Client: The target is a Dabb family protein from Mycobacteriaceae, possibly a single domain of it, with this sequence: MDRQPSGITHIVAFRYRPSTTDEQRAEVLNRFLALKEGCKRAGENYIVSLTGGDCTGSPEGLTAGFQQAFIVTFKDRGDFEYYLGAPFASPFDPAHDKFKKFAIPLLSVDEQGNTNGAMVFDFCHTNGLMSAGGYR

The starting binder is this nanobody: QVQLVESGGGLVQPGGSLRLSCVASGFTPGLYLLNWFRQAPGKEREFVAGVYSGSDITYYADSVKGRFTVSRDDAKNTVYLQMNSLKPEDTGVYYCKRQYWSSPDPLWGQGTQVTVSS

Structure prediction before any mutation:
Amino acid sequence: MDRQPSGITHIVAFRYRPSTTDEQRAEVLNRFLALKEGCKRAGENYIVSLTGGDCTGSPEGLTAGFQQAFIVTFKDRGDFEYYLGAPFASPFDPAHDKFKKFAIPLLSVDEQGNTNGAMVFDFCHTNGLMSAGGYR
Amino acid sequence: QVQLVESGGGLVQPGGSLRLSCVASGFTPGLYLLNWFRQAPGKEREFVAGVYSGSDITYYADSVKGRFTVSRDDAKNTVYLQMNSLKPEDTGVYYCKRQYWSSPDPLWGQGTQVTVSS
Repeated sequence: MDRQPSGITHIVAFRYRPSTTDEQRAEVLNRFLALKEGCKRAGENYIVSLTGGDCTGSPEGLTAGFQQAFIVTFKDRGDFEYYLGAPFASPFDPAHDKFKKFAIPLLSVDEQGNTNGAMVFDFCHTNGLMSAGGYR
Repeated sequence: QVQLVESGGGLVQPGGSLRLSCVASGFTPGLYLLNWFRQAPGKEREFVAGVYSGSDITYYADSVKGRFTVSRDDAKNTVYLQMNSLKPEDTGVYYCKRQYWSSPDPLWGQGTQVTVSS
């Protein structure tokens, strides 16, 4: 099969509830970064790249209170859904599941207790440079 | 497949207590929010209390803080709502809701009636 897999970039930003401490925020950052090595599928690392951090004091004031951001890249949709976990995949990555159970409850919430402190933007890679347009 | 069944409702005098239970009929993997909602006749459902799977962090509507406590027993696939110092305005049908934190498709129970009246 001569299919070209489509890579996916997963962009995440976090905003925290007022009760979340600096130590808790630092721990979320460290645990998220550790997913690069901790997330495995069939015993192998599958995250292509993972970077993130914080920058307090953004001068433009356009962050809407979001304090941390992360960029995670996957080679294809299968690995991406395995990472996302339930309900999108079964089985799924237990390391990311454990991370979410620690981190997500620390994020800001609306009046119904639903998280509104996670901003997610996903895109499939445009393959202009990986195109085999000259190949015959 | 997974069903949520509420129980423990009833008629109680103002100032009384009730304990509601919500039992899930099967295992629910992953991260999800377990919430209690209530609905008085002619009103919209309103949030009461909740807790995430795998966490001890709980959430409460302002109208019930200090009077209600949500808890869960993972071994029994059960979430509880302990309601103390009940008031007539607490009257309504109480629903259990399971919501994956990142999915729009919630699961609702059938509800259990709570009536606070002298």

What does the site look like?

Consultant: The target offers a helical stretch carrying Lys100, Lys101, Ile104 and Pro105, a loop with Ala86, Pro87 and Phe92, and another loop around Gln112 to Thr115. The binder meets the helix mainly through CDR1 and CDR2, and the loops through all three CDRs and some framework residues. Numbering runs sequentially along each chain, without an antibody scheme. Every structure and outcome here is a prediction, and none is a measurement.

Client: With the starting design as the baseline, what does W101E do?

Consultant: It is predicted to be damaging. The binder's Trp101, in CDR3, lies against the target's Lys100, Ile104, Thr115 and Ala118. Glutamate forms a salt bridge with Lys100 and keeps Ile104 but loses the other two, while the binder's Ser102 gains contact with the target's Phe88. The charge pair apparently cannot replace a broad ring covering this largely nonpolar patch.

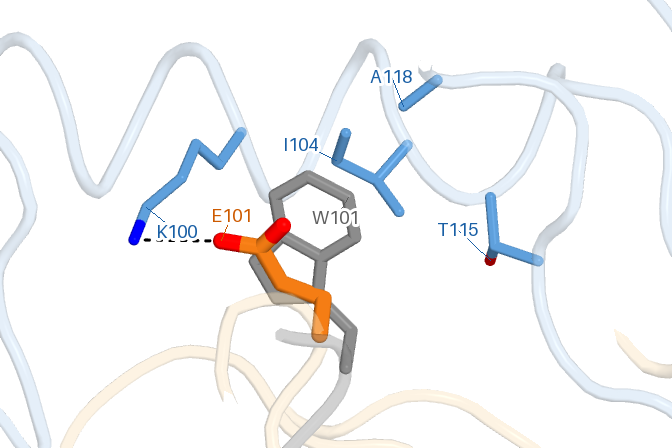
W101E is shown with target Lys100, Ile104, Thr115 and Ala118, with the old side chain gray, the new one orange and target residues blue. The close-ups each come from a single predicted structure, whose polar contacts are dashed; the discussion ignores those that don't recur across predictions.

Client: What about Y52K, Y59D and Y100F together?

Consultant: The predicted effect is strongly negative. In the baseline, CDR2's Tyr52 rests on the target's Ile104 and Pro105 and hydrogen-bonds to Thr115. The binder's Tyr59 meets target Arg17 and Gly113, and its Tyr100, in CDR3, covers target Ala86 and Pro87. The variant has no reliable placement. Trading two rings for charges may remove useful packing, but the edits cannot be judged separately.

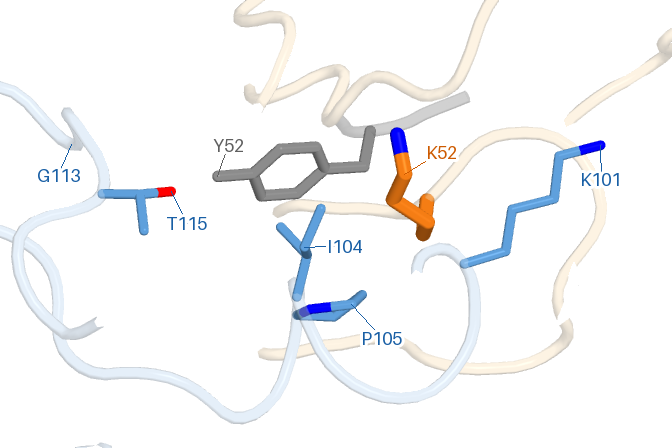
Y52K is shown with target Lys101, Ile104, Pro105, Gly113 and Thr115.

Client: And S55F?

Consultant: That edit is predicted to be damaging. Ser55, in CDR2, only grazes the target's Lys101 and Pro105, yet with phenylalanine the binding pose becomes uncertain. A large nonpolar ring may be a poor substitute for a small polar group at this edge.

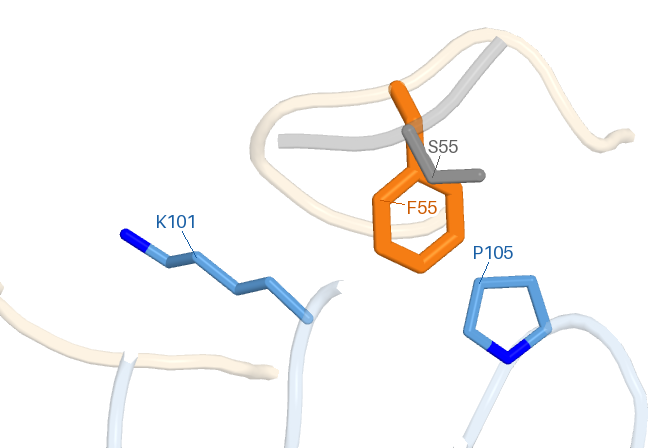
S55F is shown with target Lys101 and Pro105.

Client: How does S53G fare?

Consultant: It is predicted to be severely damaging. Ser53, also in CDR2, just brushes the target's Lys101, and the glycine variant cannot be placed with confidence. So light a contact hardly explains the result. Glycine's extra flexibility might unsettle the loop.

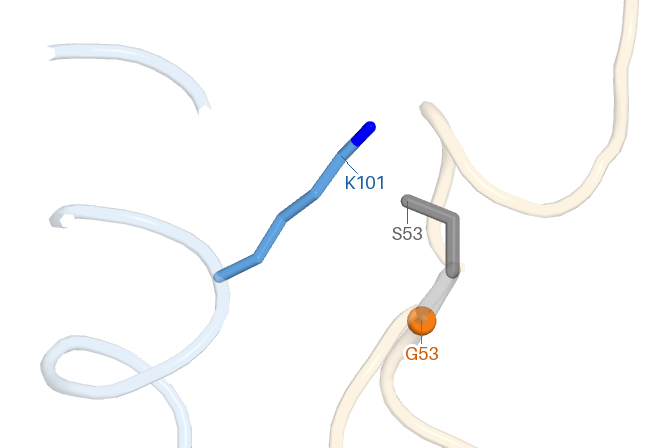
S53G, laid onto the earlier design's pose, is shown with target Lys101.

Client: What happens with S55A?

Consultant: The predicted effect is negative. Alanine replaces the serine bordering the target's Lys101 and Pro105, and no dependable pose emerges. Alanine is small, so bulk alone cannot account for both results here. Both replacements lack serine's hydroxyl, which may support the loop or favor contact with water.

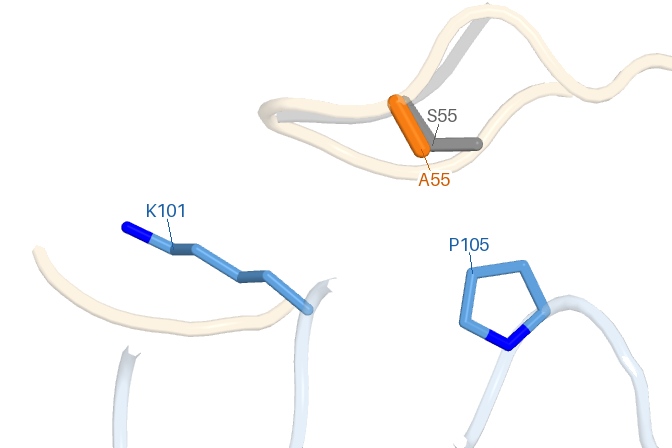
S55A is shown with target Lys101 and Pro105.

Client: Take G30T, Y52H and Y100G as a set.

Consultant: Together they are predicted to be very damaging. Gly30, in CDR1, lies lightly against the target's Ala86, Phe92, Asp97 and Lys101, and threonine adds a branched side chain there. Histidine offers the target's Ile104 and Pro105 a smaller, more polar ring, and glycine removes the ring covering Ala86 and Pro87. Any of these could contribute to the loss of a clear pose.

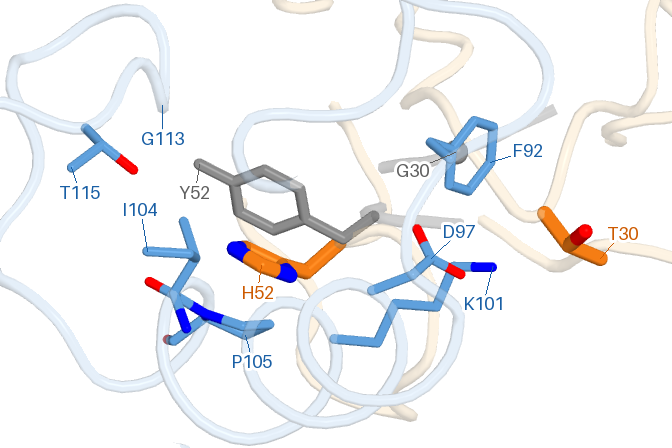
Y52H and G30T, laid onto the earlier design's pose, are shown with target Phe92, Asp97, Lys101, Ile104, Pro105, Gly113 and Thr115.

Client: And the combination of L31V, Y52F and P106A?

Consultant: This variant is predicted to be advantageous, and it becomes the baseline with all three edits. Val31, in CDR1, keeps leucine's contacts with the target's Lys100, Lys101 and Ile104. Phe52 stays on Ile104 and Pro105 but gives up the hydrogen bond to Thr115. Position 106, in CDR3, has no stable target contact before or after, and framework Phe37 loses the target's Gln112. Nonpolar side chains plausibly suit this helix face, but the contacts don't explain the gain or single out an edit.

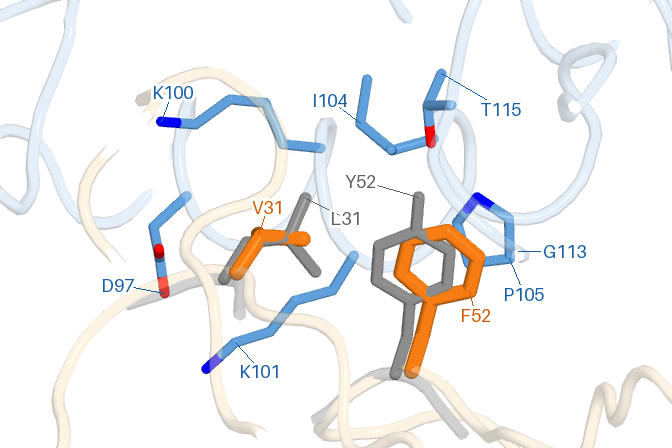
L31V and Y52F are shown with target Asp97, Lys100, Lys101, Ile104, Pro105, Gly113 and Thr115.

Client: From that baseline, what do S55L, Y100H and S103T do?

Consultant: Their predicted effect is strongly negative. The binder's Ser55 now sits against the target's Pro105, its Tyr100 covers Ala86 and Pro87, and its Ser103 skims Pro87. The variant's position on the target is unresolved. Leucine is another nonpolar replacement for Ser55, which fits the earlier results, although the two CDR3 edits could matter as much.

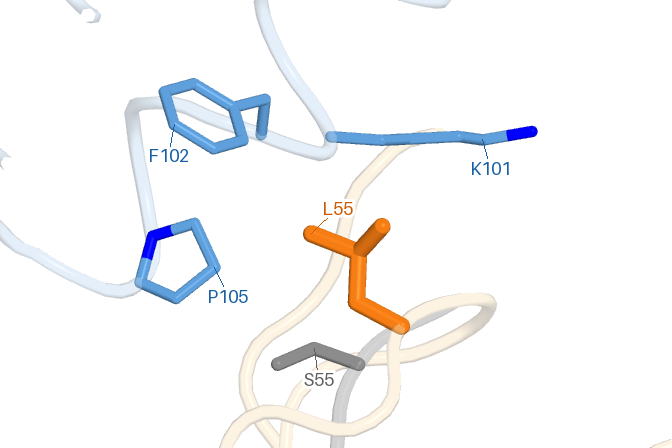
S55L is shown with target Lys101, Phe102 and Pro105.

Client: What about G30Y, Y59F and Q99N?

Consultant: The set is predicted to be highly damaging. It puts a large ring in place of the binder's Gly30, near the target's Phe92 and Asp97. It also removes the hydroxyl from Tyr59, which here contacts target Arg17 and Val109, and shortens CDR3's Gln99, which grazes target Asn114. Crowding at position 30 is plausible, but with three edits and no trustworthy pose the cause stays open.

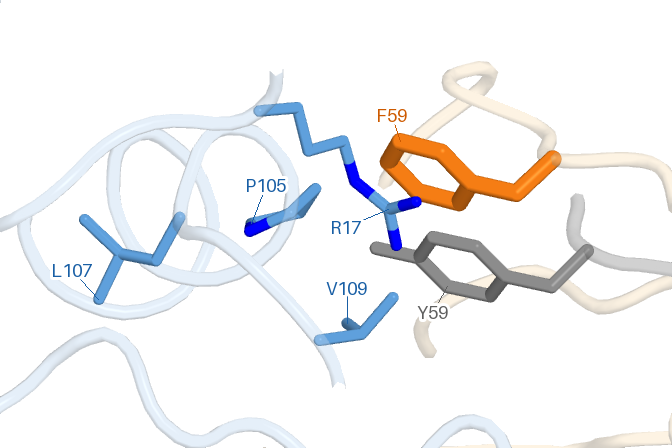
Y59F is shown with target Arg17, Pro105, Leu107 and Val109.

Client: How about P104K?

Consultant: It is predicted to be damaging. Neither proline nor lysine at this CDR3 position makes lasting contact with the target, so the contacts offer no explanation. Proline restricts the backbone and may help hold the loop in shape.

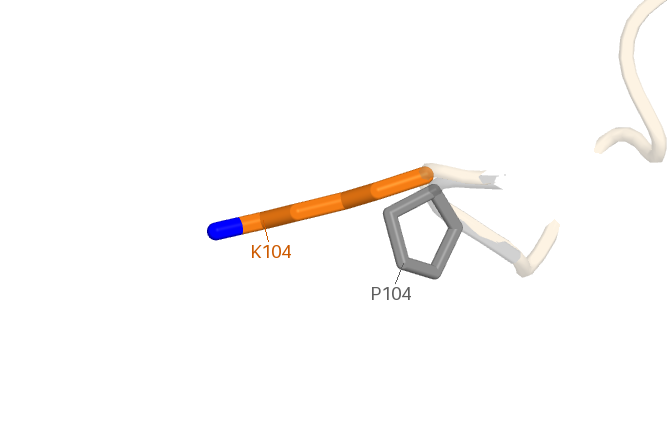
P104K is shown, with no target residue close enough to be drawn.

Client: And G30N alone?

Consultant: The predicted effect is negative and large. The binder's Gly30 lies close to the target's Ala86, Phe92, Asp97 and Lys101, and asparagine leaves the pose undetermined. This variant isolates the position and agrees with the combinations containing threonine or tyrosine. There may be little room for a side chain, or the loop may need a backbone shape that glycine adopts most easily.

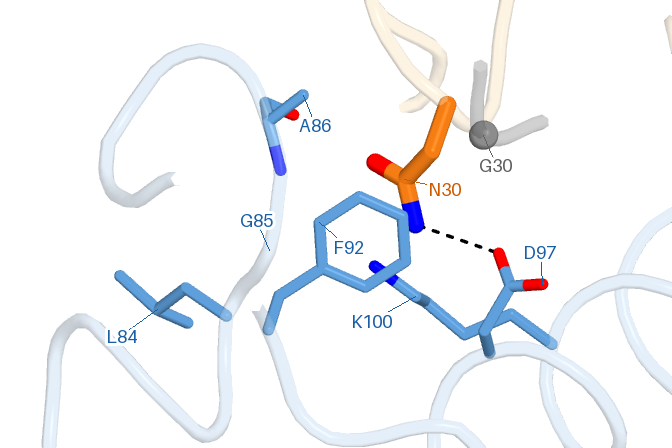
G30N is shown with target Leu84, Gly85, Ala86, Phe92, Asp97 and Lys100.

Client: What does S53N do?

Consultant: It is predicted to be tolerated, with essentially no change, and the baseline keeps serine. Asparagine brushes the target's Lys101 just as serine does. Set beside the glycine result, this suggests that a modest polar side chain serves here, whereas having none does not.

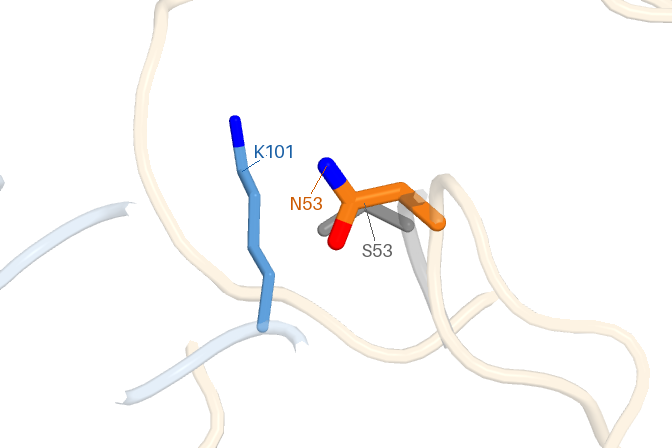
S53N is shown with target Lys101.

Client: And S102R?

Consultant: Arginine there is predicted to be damaging. Ser102, in CDR3, lightly touches the target's Phe88, while arginine hydrogen-bonds to the backbone of Ala118. The target's Thr115 also gains a contact with binder Phe52 and a hydrogen bond with binder Trp101, but the binder's Pro29 loses target Ala86. The new bonds may not repay the cost of confining a long, charged side chain, though the contacts don't settle it.

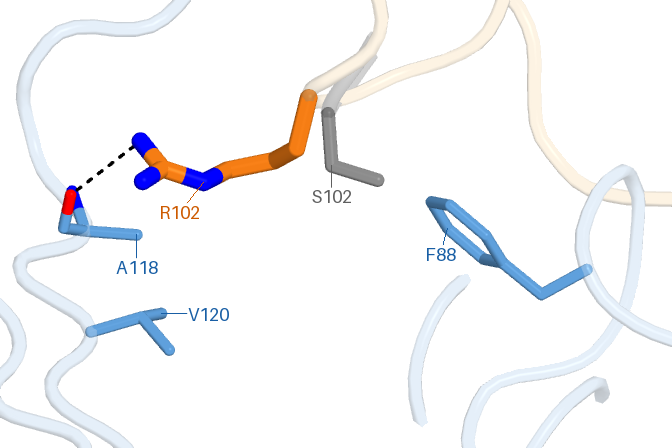
S102R is shown with target Phe88, Ala118 and Val120.

Client: What is the outcome for Y32Q?

Consultant: The predicted effect is positive, so Gln32 joins the baseline. Neither side chain at this CDR1 position holds a steady target contact. Elsewhere, the binder's Phe52 gains the target's Val109, while its Pro29 loses Ala86 and its Tyr59 loses Arg17. The benefit is presumably indirect, perhaps from a small shift in how the loops sit.

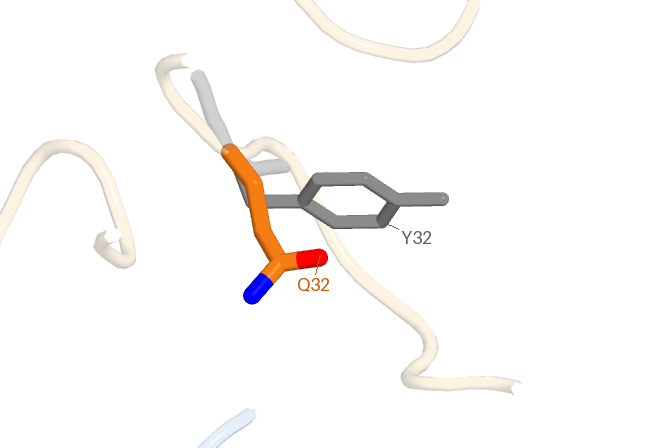
Y32Q is shown, with no target residue close enough to be drawn.

Client: How do G30A, S55N and Y100T fare on that baseline?

Consultant: They are predicted to be severely damaging. The binder loses Gly30 beside the target's Ala86 and Asp97, Ser55 against Pro105, and the Tyr100 ring over Ala86 and Pro87. No convincing pose remains. This fits the sensitivity of positions 30 and 55, but doesn't show which edit is responsible.

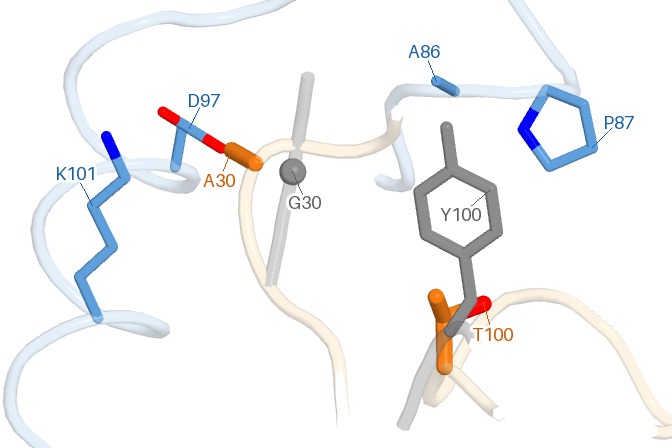
Y100T and G30A are shown with target Ala86, Pro87, Asp97 and Lys101.

Client: And F52Y?

Consultant: Restoring tyrosine is predicted to be damaging. The binder's Phe52 contacts the target's Ile104, Pro105 and Val109. Tyrosine keeps the first two and regains the hydrogen bond to Thr115, but loses Val109, and the binder's Asn35 loses its hydrogen bond to the backbone of target Gly113. Satisfying the hydroxyl may require a less favorable fit. This isolates a preference for phenylalanine, at least in this baseline.

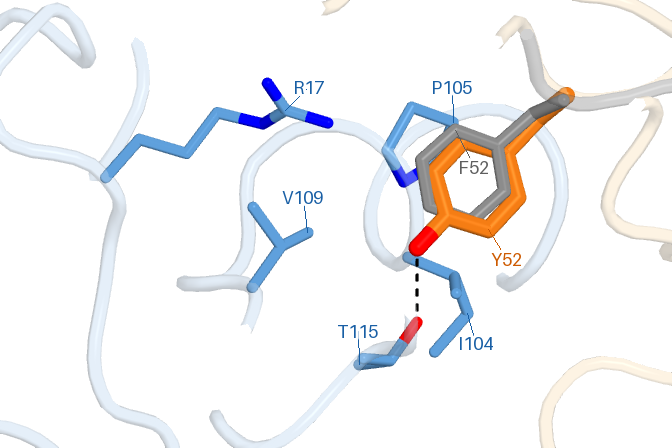
F52Y is shown with target Arg17, Ile104, Pro105, Val109 and Thr115.

Client: Which design is best overall?

Consultant: The one carrying L31V, Y32Q, Y52F and P106A. It is predicted to be far better than the start, with moderate confidence in its interface. Its sequence is: QVQLVESGGGLVQPGGSLRLSCVASGFTPGVQLLNWFRQAPGKEREFVAGVFSGSDITYYADSVKGRFTVSRDDAKNTVYLQMNSLKPEDTGVYYCKRQYWSSPDALWGQGTQVTVSS

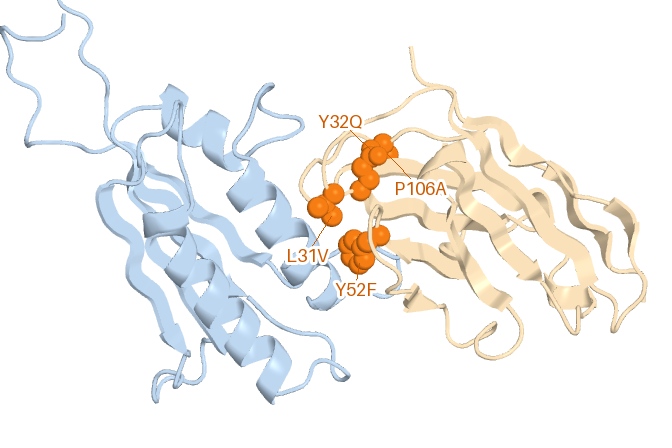
The whole final complex is shown with the target pale blue, the binder pale orange and side chains that differ from the start as orange spheres.

Client: So what does this target want from a binder?

Consultant: The predictions favor nonpolar coverage around the target's Ile104 and Pro105. That means the binder's Phe52 reaching across to Val109, and its Trp101 spanning Ile104, Thr115 and Ala118. Val31 and Ile57 add to the helix contacts, though valine's own contribution is not isolated.

Around that core, the binder's Pro29 meets target Phe92, Phe47 meets Gln112 and Gly113, and Asn35 hydrogen-bonds to the Gly113 backbone. Its Tyr59 lies on Val109 and Gly113, and its Tyr100 on Ala86 and Pro87. Keeping both tyrosines is prudent, although they change only in combinations.

The predictions also favor the binder's Gly30, Ser55 and Pro104, serine or asparagine at 53, and glutamine over tyrosine at 32. They argue against a side chain at 30, glycine at 53, nonpolar replacements at 55, and trading packing for polar bonds: Glu101, Arg102 and Tyr52 each add a salt bridge or hydrogen bond, yet each is predicted to make the design worse.